Engineer: A glutamine near the N-terminus stands out at this site, a polar side chain in a stretch rich in isoleucine. It belongs to our target, the addiction module toxin RelE from the Patescibacteria group, and the binder is an antibody Fv.

The target sequence is: MINIMQIILRPSFKKGYKKLSKRLQEKADQKLTIFVGEPFAKILNNHELHDEYAGCRSVNVTGDCRAIYYMKGSVAVFIRIGTHSELFGR

The starting design is: VH: EVQLVQSGAEVKKPGESLKISCKGSGYTSTAYWIGWVRQMPGKGLEWMGIIHTPSGLTRYSPSFQGQVTISADKSITTAYLQWSSLKASDTAMYYCARLILVPNKIYWGQGTLVTVSS VL: DIVMTQTPLSSPVTLGQPASISCRSSQSIGGDDSPLSLSWLQQRPGQPPRLLIYDISNRFSGVPDRFSGSGAGTDFTLKISRVEAEDVGVYYCMQHSTDTATFGGGTKVEIK

Modelled complex:
């Protein structure tokens, strides 16, 4: 059985997405399109997070732009997208 | 800009095979979804299925499972819809659509009219 | 499968007057616990469908602000505040997940 992952985009993710340049918005769609069929593809650098984002994972939109999600059952819930500084800085 | 250009209209007889195409342009990557939609004469839109081009994974609507084959050749950014044996009831307009996952946008091809008659 | 029920089937409207199209889903769409999205499409006579509204209420680029989408749960509405001649056509609601979609039956908007 081929299994495509379902996703939820939280309002906080959508807010961060709207702030991105058009180029980054296109990259975000590209990377999440890869994600739903191959969540651990090397280009995504999908890895678990710690500290304030314990229980969440990160995927790369670019080297600096990241999308943060957690699993709710078999559904990936995306909560943030932004630069490393925006997500992990003060 | 994303554009989807479909192959031209087809006039076929019952029992013949057919493969129609949907070629994309303006893509910034090879990772995309292409879905197919049927519109029978005077009727609404029906989802047929979709292909995830990076992996080759397909998902068919239950009523179309086993009735058509969806495939893609990502080297030329083209998706296909094909029948091994057409029926008169396959007469319809067929659209391809590219689903943009974030932020859930949809781009449509111009349509391919398929007419199947004796 | 999710059922999308669209009303009315036909909406004859006087130019300059509002139109309202309703779509009801068999399952909840949107919100924190739903992977489903809702869009509105316009199909002018002889043309392919085009996107009007995505994610319930966001107008697609180039869509006039007389079009608005709203709703939550299972009930969604497309409004045209002042119908123009170019708005003639069939309107569809569409729900979709990552890999599946379902359409409403369509609402024909025409000038009376």
């Amino acid at each position: 059985m081929i299994n495509i992952m379902q996703i939820i985009l939280r309002p906080s993710f959508k807010k961060g997405y709207k702030k991105l340049s058009k180029r980054l918005q296109e990259k975000a769609d590209q990377k999440l399109t890869i994600f739903v069929g191959e969540p651990f593809a090397k280009i995504l650098n999908n890895h678990e997070l710690h500290d304030e984002y314990a229980g969440c994972r990160s995927v790369n939109v670019t080297g600096d732009c990241r999308a943060i999600y957690y699993m709710k059952g078999s559904v990936a819930v995306f909560i943030r997208i932004g630069t490393h500084s925006e997500l992990f800085g003060r | 800009e994303v554009q989807l250009v479909q192959s031209g209209a087809e006039v076929k007889k019952p029992g013949e095979s057919l493969k129609i195409s949907c070629k994309g342009s303006g893509y910034t990557s090879t990772a995309y979804w292409i879905g197919w939609v049927r519109q029978m004469p005077g009727k609404g839109l029906e989802w047929m299925g979709i292909i995830h081009t990076p992996s080759g994974l397909t998902r068919y609507s239950p009523s179309f499972q086993g009735q058509v084959t969806i495939s893609a050749d990502k080297s030329i950014t083209t998706a296909y819809l094909q029948w091994s044996s057409l029926k008169a009831s396959d007469t319809a307009m067929y659209y391809c659509a590219r689903l943009i996952l974030v932020p859930n946008k949809i781009y449509w091809g111009q349509g391919t009219l398929v007419t199947v008659s004796s | 499968d999710i059922v999308m029920t669209q009303t009315p089937l036909s909406s004859p409207v006087t130019l300059g007057q509002p139109a309202s199209i309703s779509c009801r889903s068999s399952q909840s769409i949107g919100g924190d616990d739903s992977p489903l999205s809702l869009s509105w499409l316009q199909q002018r006579p002889g043309q392919p469908p085009r996107l009007l509204i995505y994610d319930i209420s966001n107008r697609f680029s180039g869509v006039p602000d007389r079009f608005s989408g709203s709703g939550a749960g299972t009930d969604f509405t497309l409004k045209i505040s002042r119908v123009e001649a170019e708005d003639v056509g069939v309107y569809y609601c569409m729900q979709h997940s990552t890999d599946t979609a379902t359409f409403g039956g369509g609402t024909k908007v025409e000038i009376k």

Analyst: That glutamine is Gln6. Target residues take no prefix, while H: and L: mark the binder's heavy and light chains, each numbered sequentially rather than by an antibody scheme. Nothing here comes from an assay: structures and effects on binding alike are model predictions.

Engineer: With the starting design as the current lead, what does H:L57F do in CDR-H2?

Analyst: It ranks far worse. H:Leu57 rests against Ile2 and Ile4, and with phenylalanine the model finds no reliable binding arrangement. Both side chains are hydrophobic, so the trouble may be shape: a broad, rigid ring could fit these isoleucines less well than a branched chain.

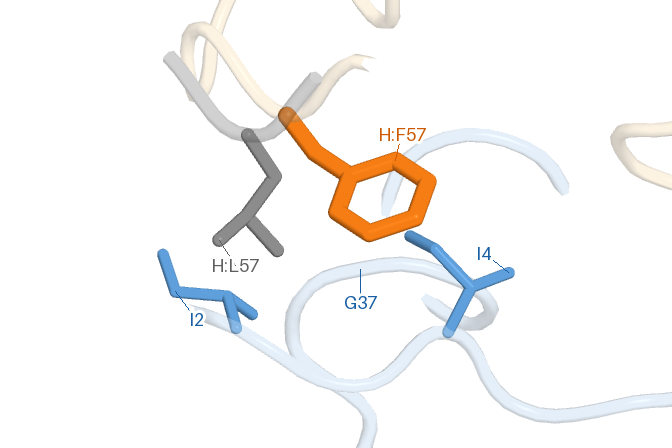
H:L57F beside Ile2, Ile4 and Gly37, with the old side chain in gray, the new one in orange and target residues in blue. Dashes in these pictures mark polar contacts in a single prediction; some don't hold up in repeat predictions, and the text doesn't count them.

Engineer: How about L:D99L in CDR-L3?

Analyst: That design is far inferior by the score. L:Asp99 lies against Ile4 and hydrogen-bonds to Gln6. The leucine's placement is uncertain, but its side chain cannot form hydrogen bonds, which plausibly outweighs any suitability for Ile4.

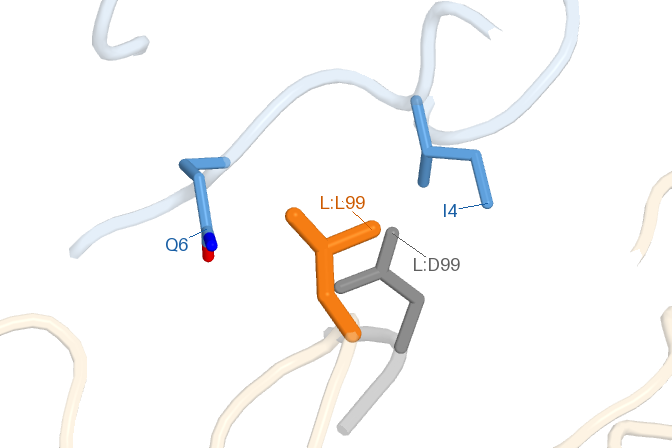
L:D99L with target residues Ile4 and Gln6.

Engineer: What happens with L:P35A in CDR-L1?

Analyst: It ranks much worse than the current lead. The L:Pro35 ring sits on Gln6 and Ile8, whereas the alanine design has no dependable pose. Alanine offers less nonpolar surface and frees the backbone, and either could contribute.

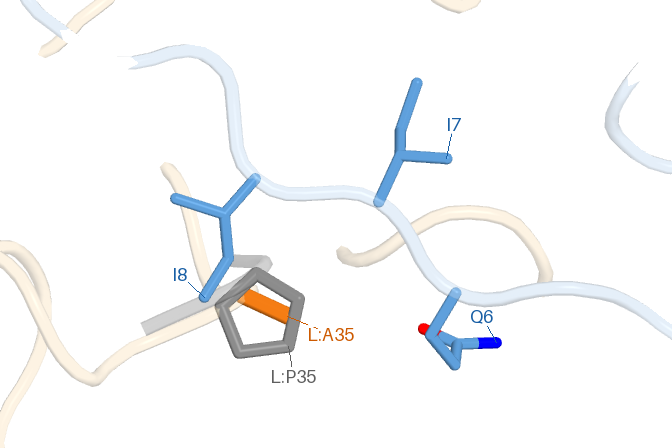
L:P35A near Gln6, Ile7 and Ile8.

Engineer: And H:T28Y in CDR-H1?

Analyst: By the score, it is far inferior. H:Thr28 only grazes Glu26, and the tyrosine design cannot be placed with confidence. So slight a contact does not explain so large a drop.

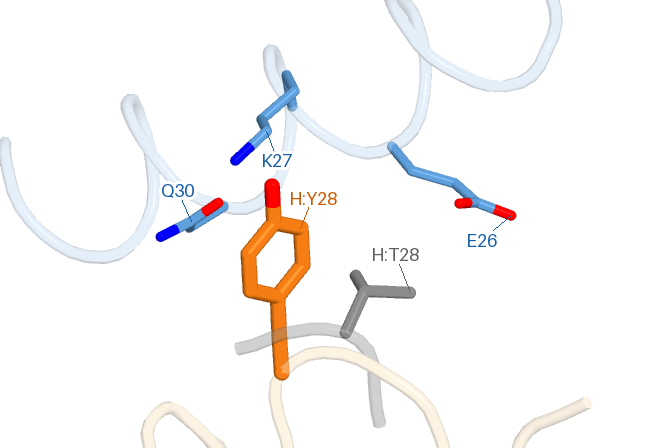
H:T28Y overlaid on the earlier design's pose, with Glu26, Lys27 and Gln30.

Engineer: Where does L:D33I in CDR-L1 land?

Analyst: It ranks worse. L:Asp33 forms a salt bridge with Lys72, and the isoleucine design yields no trustworthy structure. The likely cost is replacing a complementary negative charge with hydrocarbon beside a lysine.

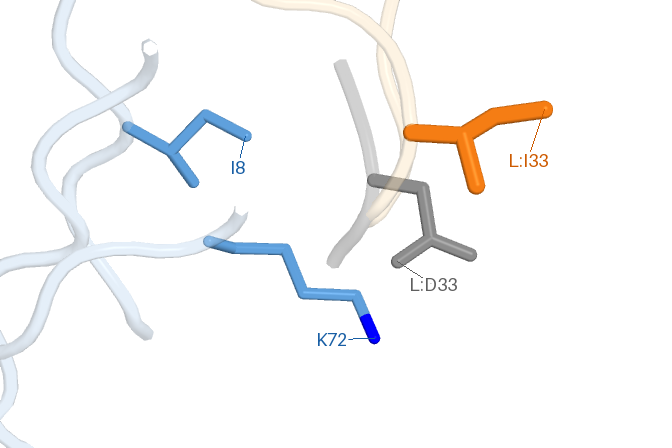
L:D33I with Ile8 and Lys72.

Engineer: What does H:I100P do in CDR-H3?

Analyst: The ranking is about level, so the mutation is not kept. H:Ile100 leans on Asp29, while proline makes no consistent target contact. Elsewhere, H:Pro54 settles against Thr33. Either that compensates, or a hydrophobic side chain against an aspartate contributes little to begin with.

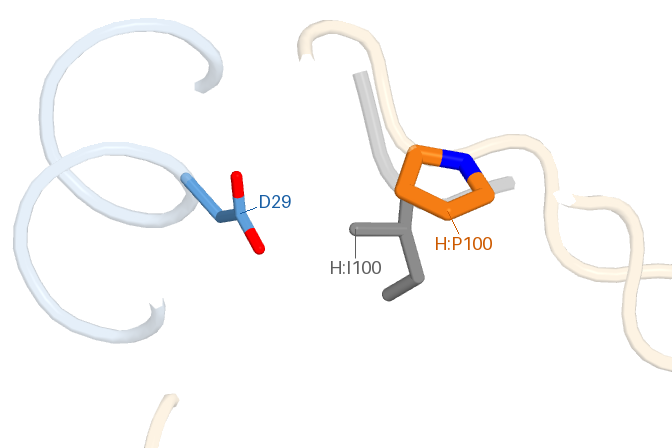
H:I100P next to Asp29.

Engineer: How does L:D99T fare in CDR-L3?

Analyst: It ranks far worse. The model cannot say with confidence what becomes of the aspartate's Ile4 contact and Gln6 hydrogen bond. Threonine can form hydrogen bonds, yet it suffers as leucine does, which suggests that aspartate's charge or geometry matters beyond simple polarity.

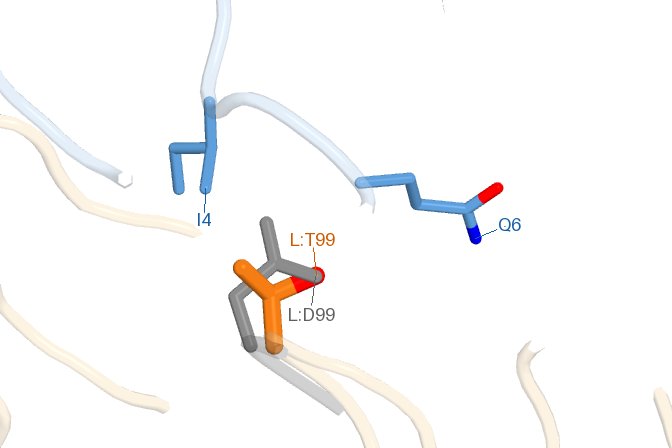
L:D99T beside Ile4 and Gln6.

Engineer: What about H:Y32N in CDR-H1?

Analyst: This design is greatly inferior by the score. H:Tyr32 merely brushes Thr33, and the asparagine design has no settled pose, so target contacts leave the result unexplained. The aromatic ring might support the antibody's own loops.

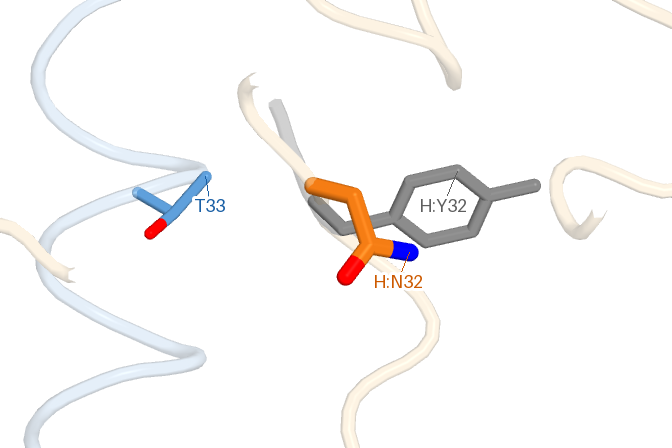
H:Y32N near Thr33.

Engineer: And L:T98Y in CDR-L3?

Analyst: It ranks much worse. L:Thr98 nestles against Ile4, Gln6 and Val36, hydrogen-bonds to the Met5 backbone, and bonds to Gln6 through both its own backbone and its side chain. No convincing complex emerges with tyrosine. Its hydroxyl sits at the far end of a large ring, probably too far out to serve this close network.

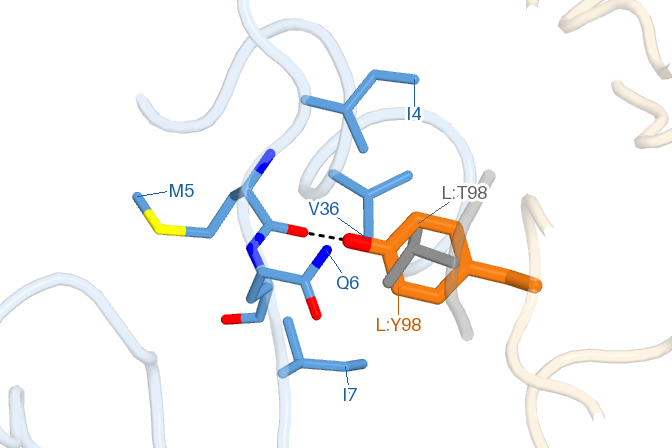
L:T98Y among Ile4, Met5, Gln6, Ile7 and Val36.

Engineer: What comes of L:P35Y in CDR-L1?

Analyst: It ranks better and becomes the current lead. Tyrosine keeps proline's contact with Gln6 and trades Ile8 for Val75, while H:Thr28 gains a hydrogen bond to Gln30. Taken with the alanine result, this suggests that the position rewards side-chain surface against the target more than proline's rigidity.

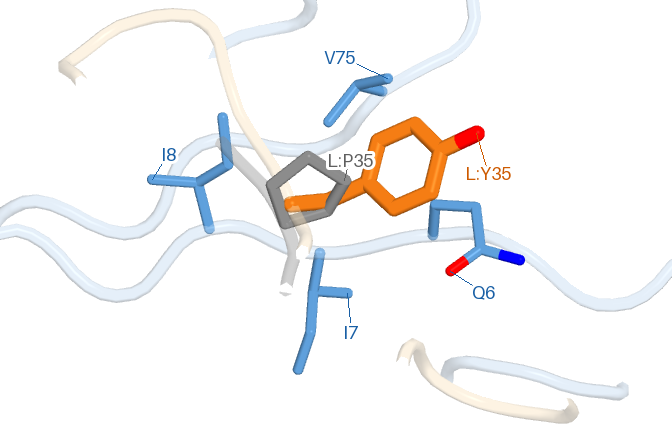
L:P35Y with Gln6, Ile7, Ile8 and Val75.

Engineer: With L:Tyr35 carried forward, what does H:P54G do in CDR-H2?

Analyst: The design is inferior by the score, so proline stays. H:Pro54 has only a glancing contact with Thr33, and glycine an equally faint one with Glu38. Those contacts explain little, though glycine may leave the loop too flexible.

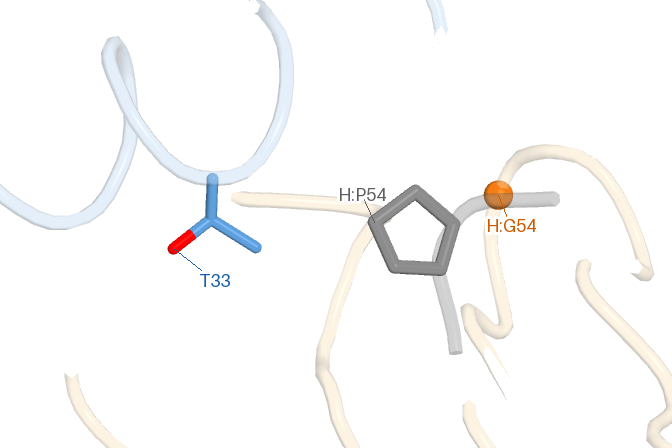
H:P54G beside Thr33.

Engineer: How does H:V102L in CDR-H3 compare?

Analyst: It roughly ties with the current lead, and valine stays. H:Val102 sits among Leu9, Phe13, Tyr17, Asp29 and Leu32, its backbone hydrogen-bonding to Tyr17 and Asp29. Leucine preserves all that and also reaches Ala28. Elsewhere, H:Ser55 meets Glu38, H:Leu101 meets Leu32, and the L:Asp32 backbone bonds to Arg10. However, H:Pro103 leaves Tyr17, and the salt bridges from H:Arg98 to Asp29 and from L:Asp55 to Lys14 disappear. The gains and losses seem to cancel.

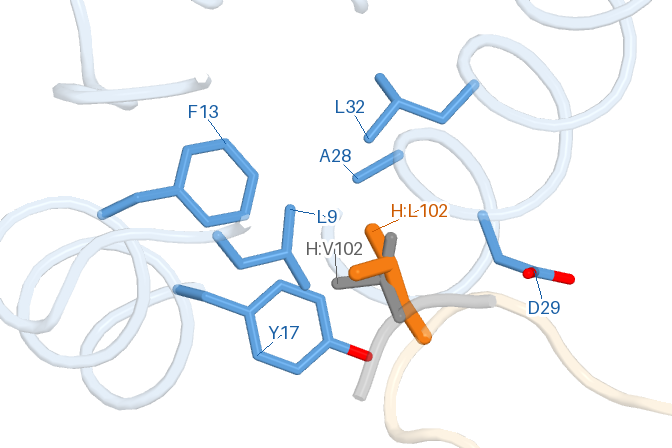
H:V102L among Leu9, Phe13, Tyr17, Ala28, Asp29 and Leu32.

Engineer: And the neighboring mutation, H:P103T?

Analyst: It is superior by the score and joins L:P35Y in the current lead. Threonine lies against Tyr17, as proline does. H:Ser55 gains contact with Glu38 and H:Leu57 with Gly37, while H:Thr28 loses its bond to Gln30, and Asp29 loses both the H:Arg98 salt bridge and a hydrogen bond from the H:Leu101 backbone. That mixed exchange gives no clear explanation. Perhaps releasing proline's constraint lets the heavy chain sit more comfortably.

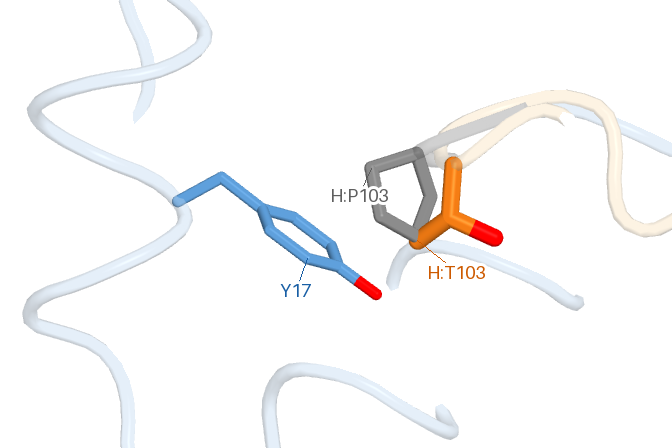
H:P103T next to Tyr17.

Engineer: On that background, what about H:V102R in CDR-H3?

Analyst: It ranks far worse. Valine here touches Leu9, Tyr17, Asp29 and Leu32, and the arginine design has no reliable pose. Although Asp29 offers an opposite charge, the patch is largely hydrophobic. It appears to accept valine or leucine but not a long, charged side chain.

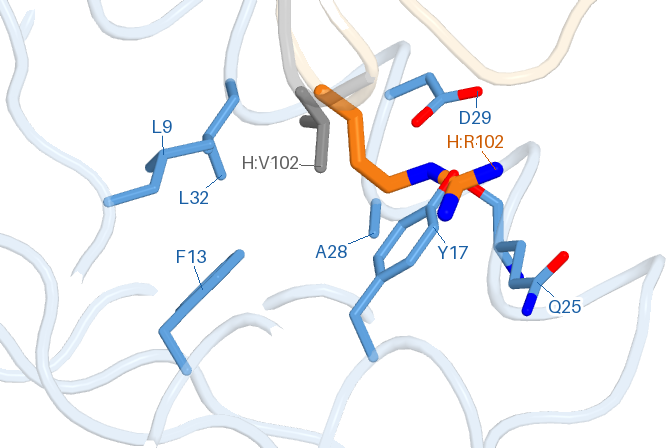
H:V102R overlaid on the earlier design's pose, with Leu9, Phe13, Tyr17, Gln25, Ala28, Asp29 and Leu32.

Engineer: What does H:A31H do in CDR-H1?

Analyst: The ranking hardly moves, and alanine remains. In the current lead, H:Ala31 touches Thr33. Histidine spreads across Gln30, Thr33 and Ile34 and hydrogen-bonds to Gln30, while H:His52 picks up Val36. The added contacts may only repay the cost of taking a polar ring out of water.

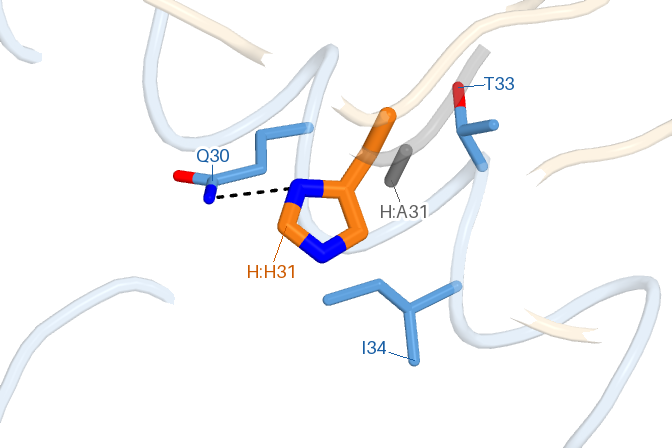
H:A31H with Gln30, Thr33 and Ile34.

Engineer: How about H:W33L in the same loop?

Analyst: It ranks better and becomes the current lead. H:Trp33 contacts Ile4 and Val36 in the starting design, but by this stage it only skims Thr33. Leucine rests on Ile4, while H:His52 gains Ile34 and H:Leu101 gains Ile7. A smaller hydrophobic side chain may let the neighboring loops close in on the target.

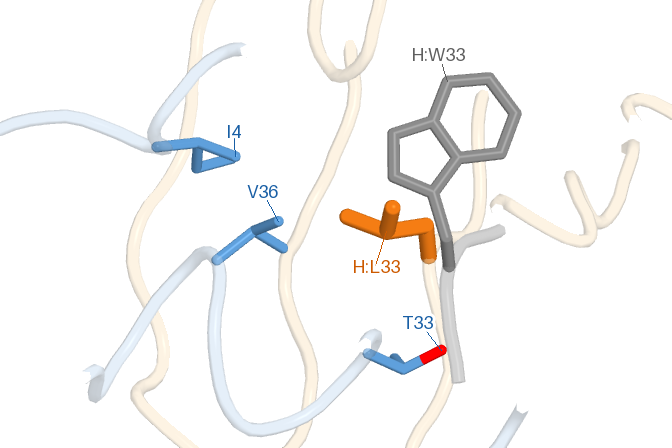
H:W33L near Ile4, Thr33 and Val36.

Engineer: Which design is best overall?

Analyst: The one carrying L:P35Y, H:P103T and H:W33L. It ranks far better than the start, and its interface is predicted with confidence.

Its sequence is: VH: EVQLVQSGAEVKKPGESLKISCKGSGYTSTAYLIGWVRQMPGKGLEWMGIIHTPSGLTRYSPSFQGQVTISADKSITTAYLQWSSLKASDTAMYYCARLILVTNKIYWGQGTLVTVSS VL: DIVMTQTPLSSPVTLGQPASISCRSSQSIGGDDSYLSLSWLQQRPGQPPRLLIYDISNRFSGVPDRFSGSGAGTDFTLKISRVEAEDVGVYYCMQHSTDTATFGGGTKVEIK

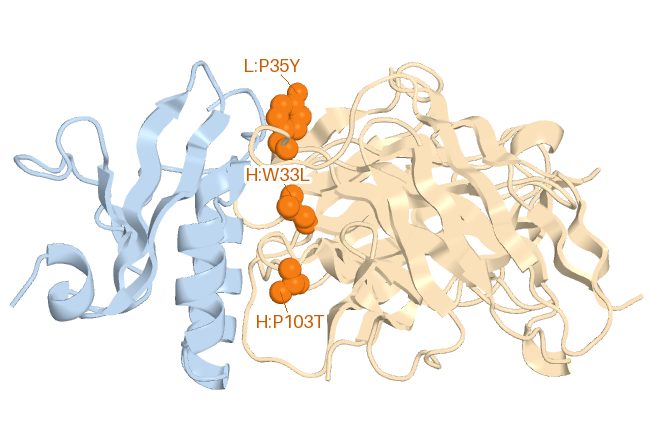
The whole final complex, with the target in pale blue, the binder in pale orange and the side chains from L:P35Y, H:P103T and H:W33L as orange spheres.

Engineer: So what does this target want from a binder?

Analyst: Around Gln6, the predictions favor short polar side chains. L:Ser97, L:Thr98 and L:Asp99 all hydrogen-bond to it, and the larger L:Tyr35 spans Gln6 and Val75. Acidic residues suit the nearby positive charge, with L:Asp32 and L:Asp33 both pairing with Arg10 in the final model.

On the heavy chain, they favor moderately sized aliphatic residues: H:Leu33 and H:Leu57 at Ile4, H:Leu101 at Ile7 and Val36, and valine or leucine at H:102 against Leu9, Tyr17 and Leu32. H:His52 adds hydrogen bonds to the backbone of Thr33 and Gly37, and threonine is preferred to proline at H:103.

They disfavor the aromatic replacements at H:Leu57 and L:Thr98, arginine at H:102, alanine at L:35, and removing the acid at L:33 or L:99. Light contact does not make a position free to change, since the mutations at H:Thr28, H:Tyr32 and H:Pro54 all rank worse. Nor do extra contacts alone, as with histidine at H:31, ensure stronger predicted binding.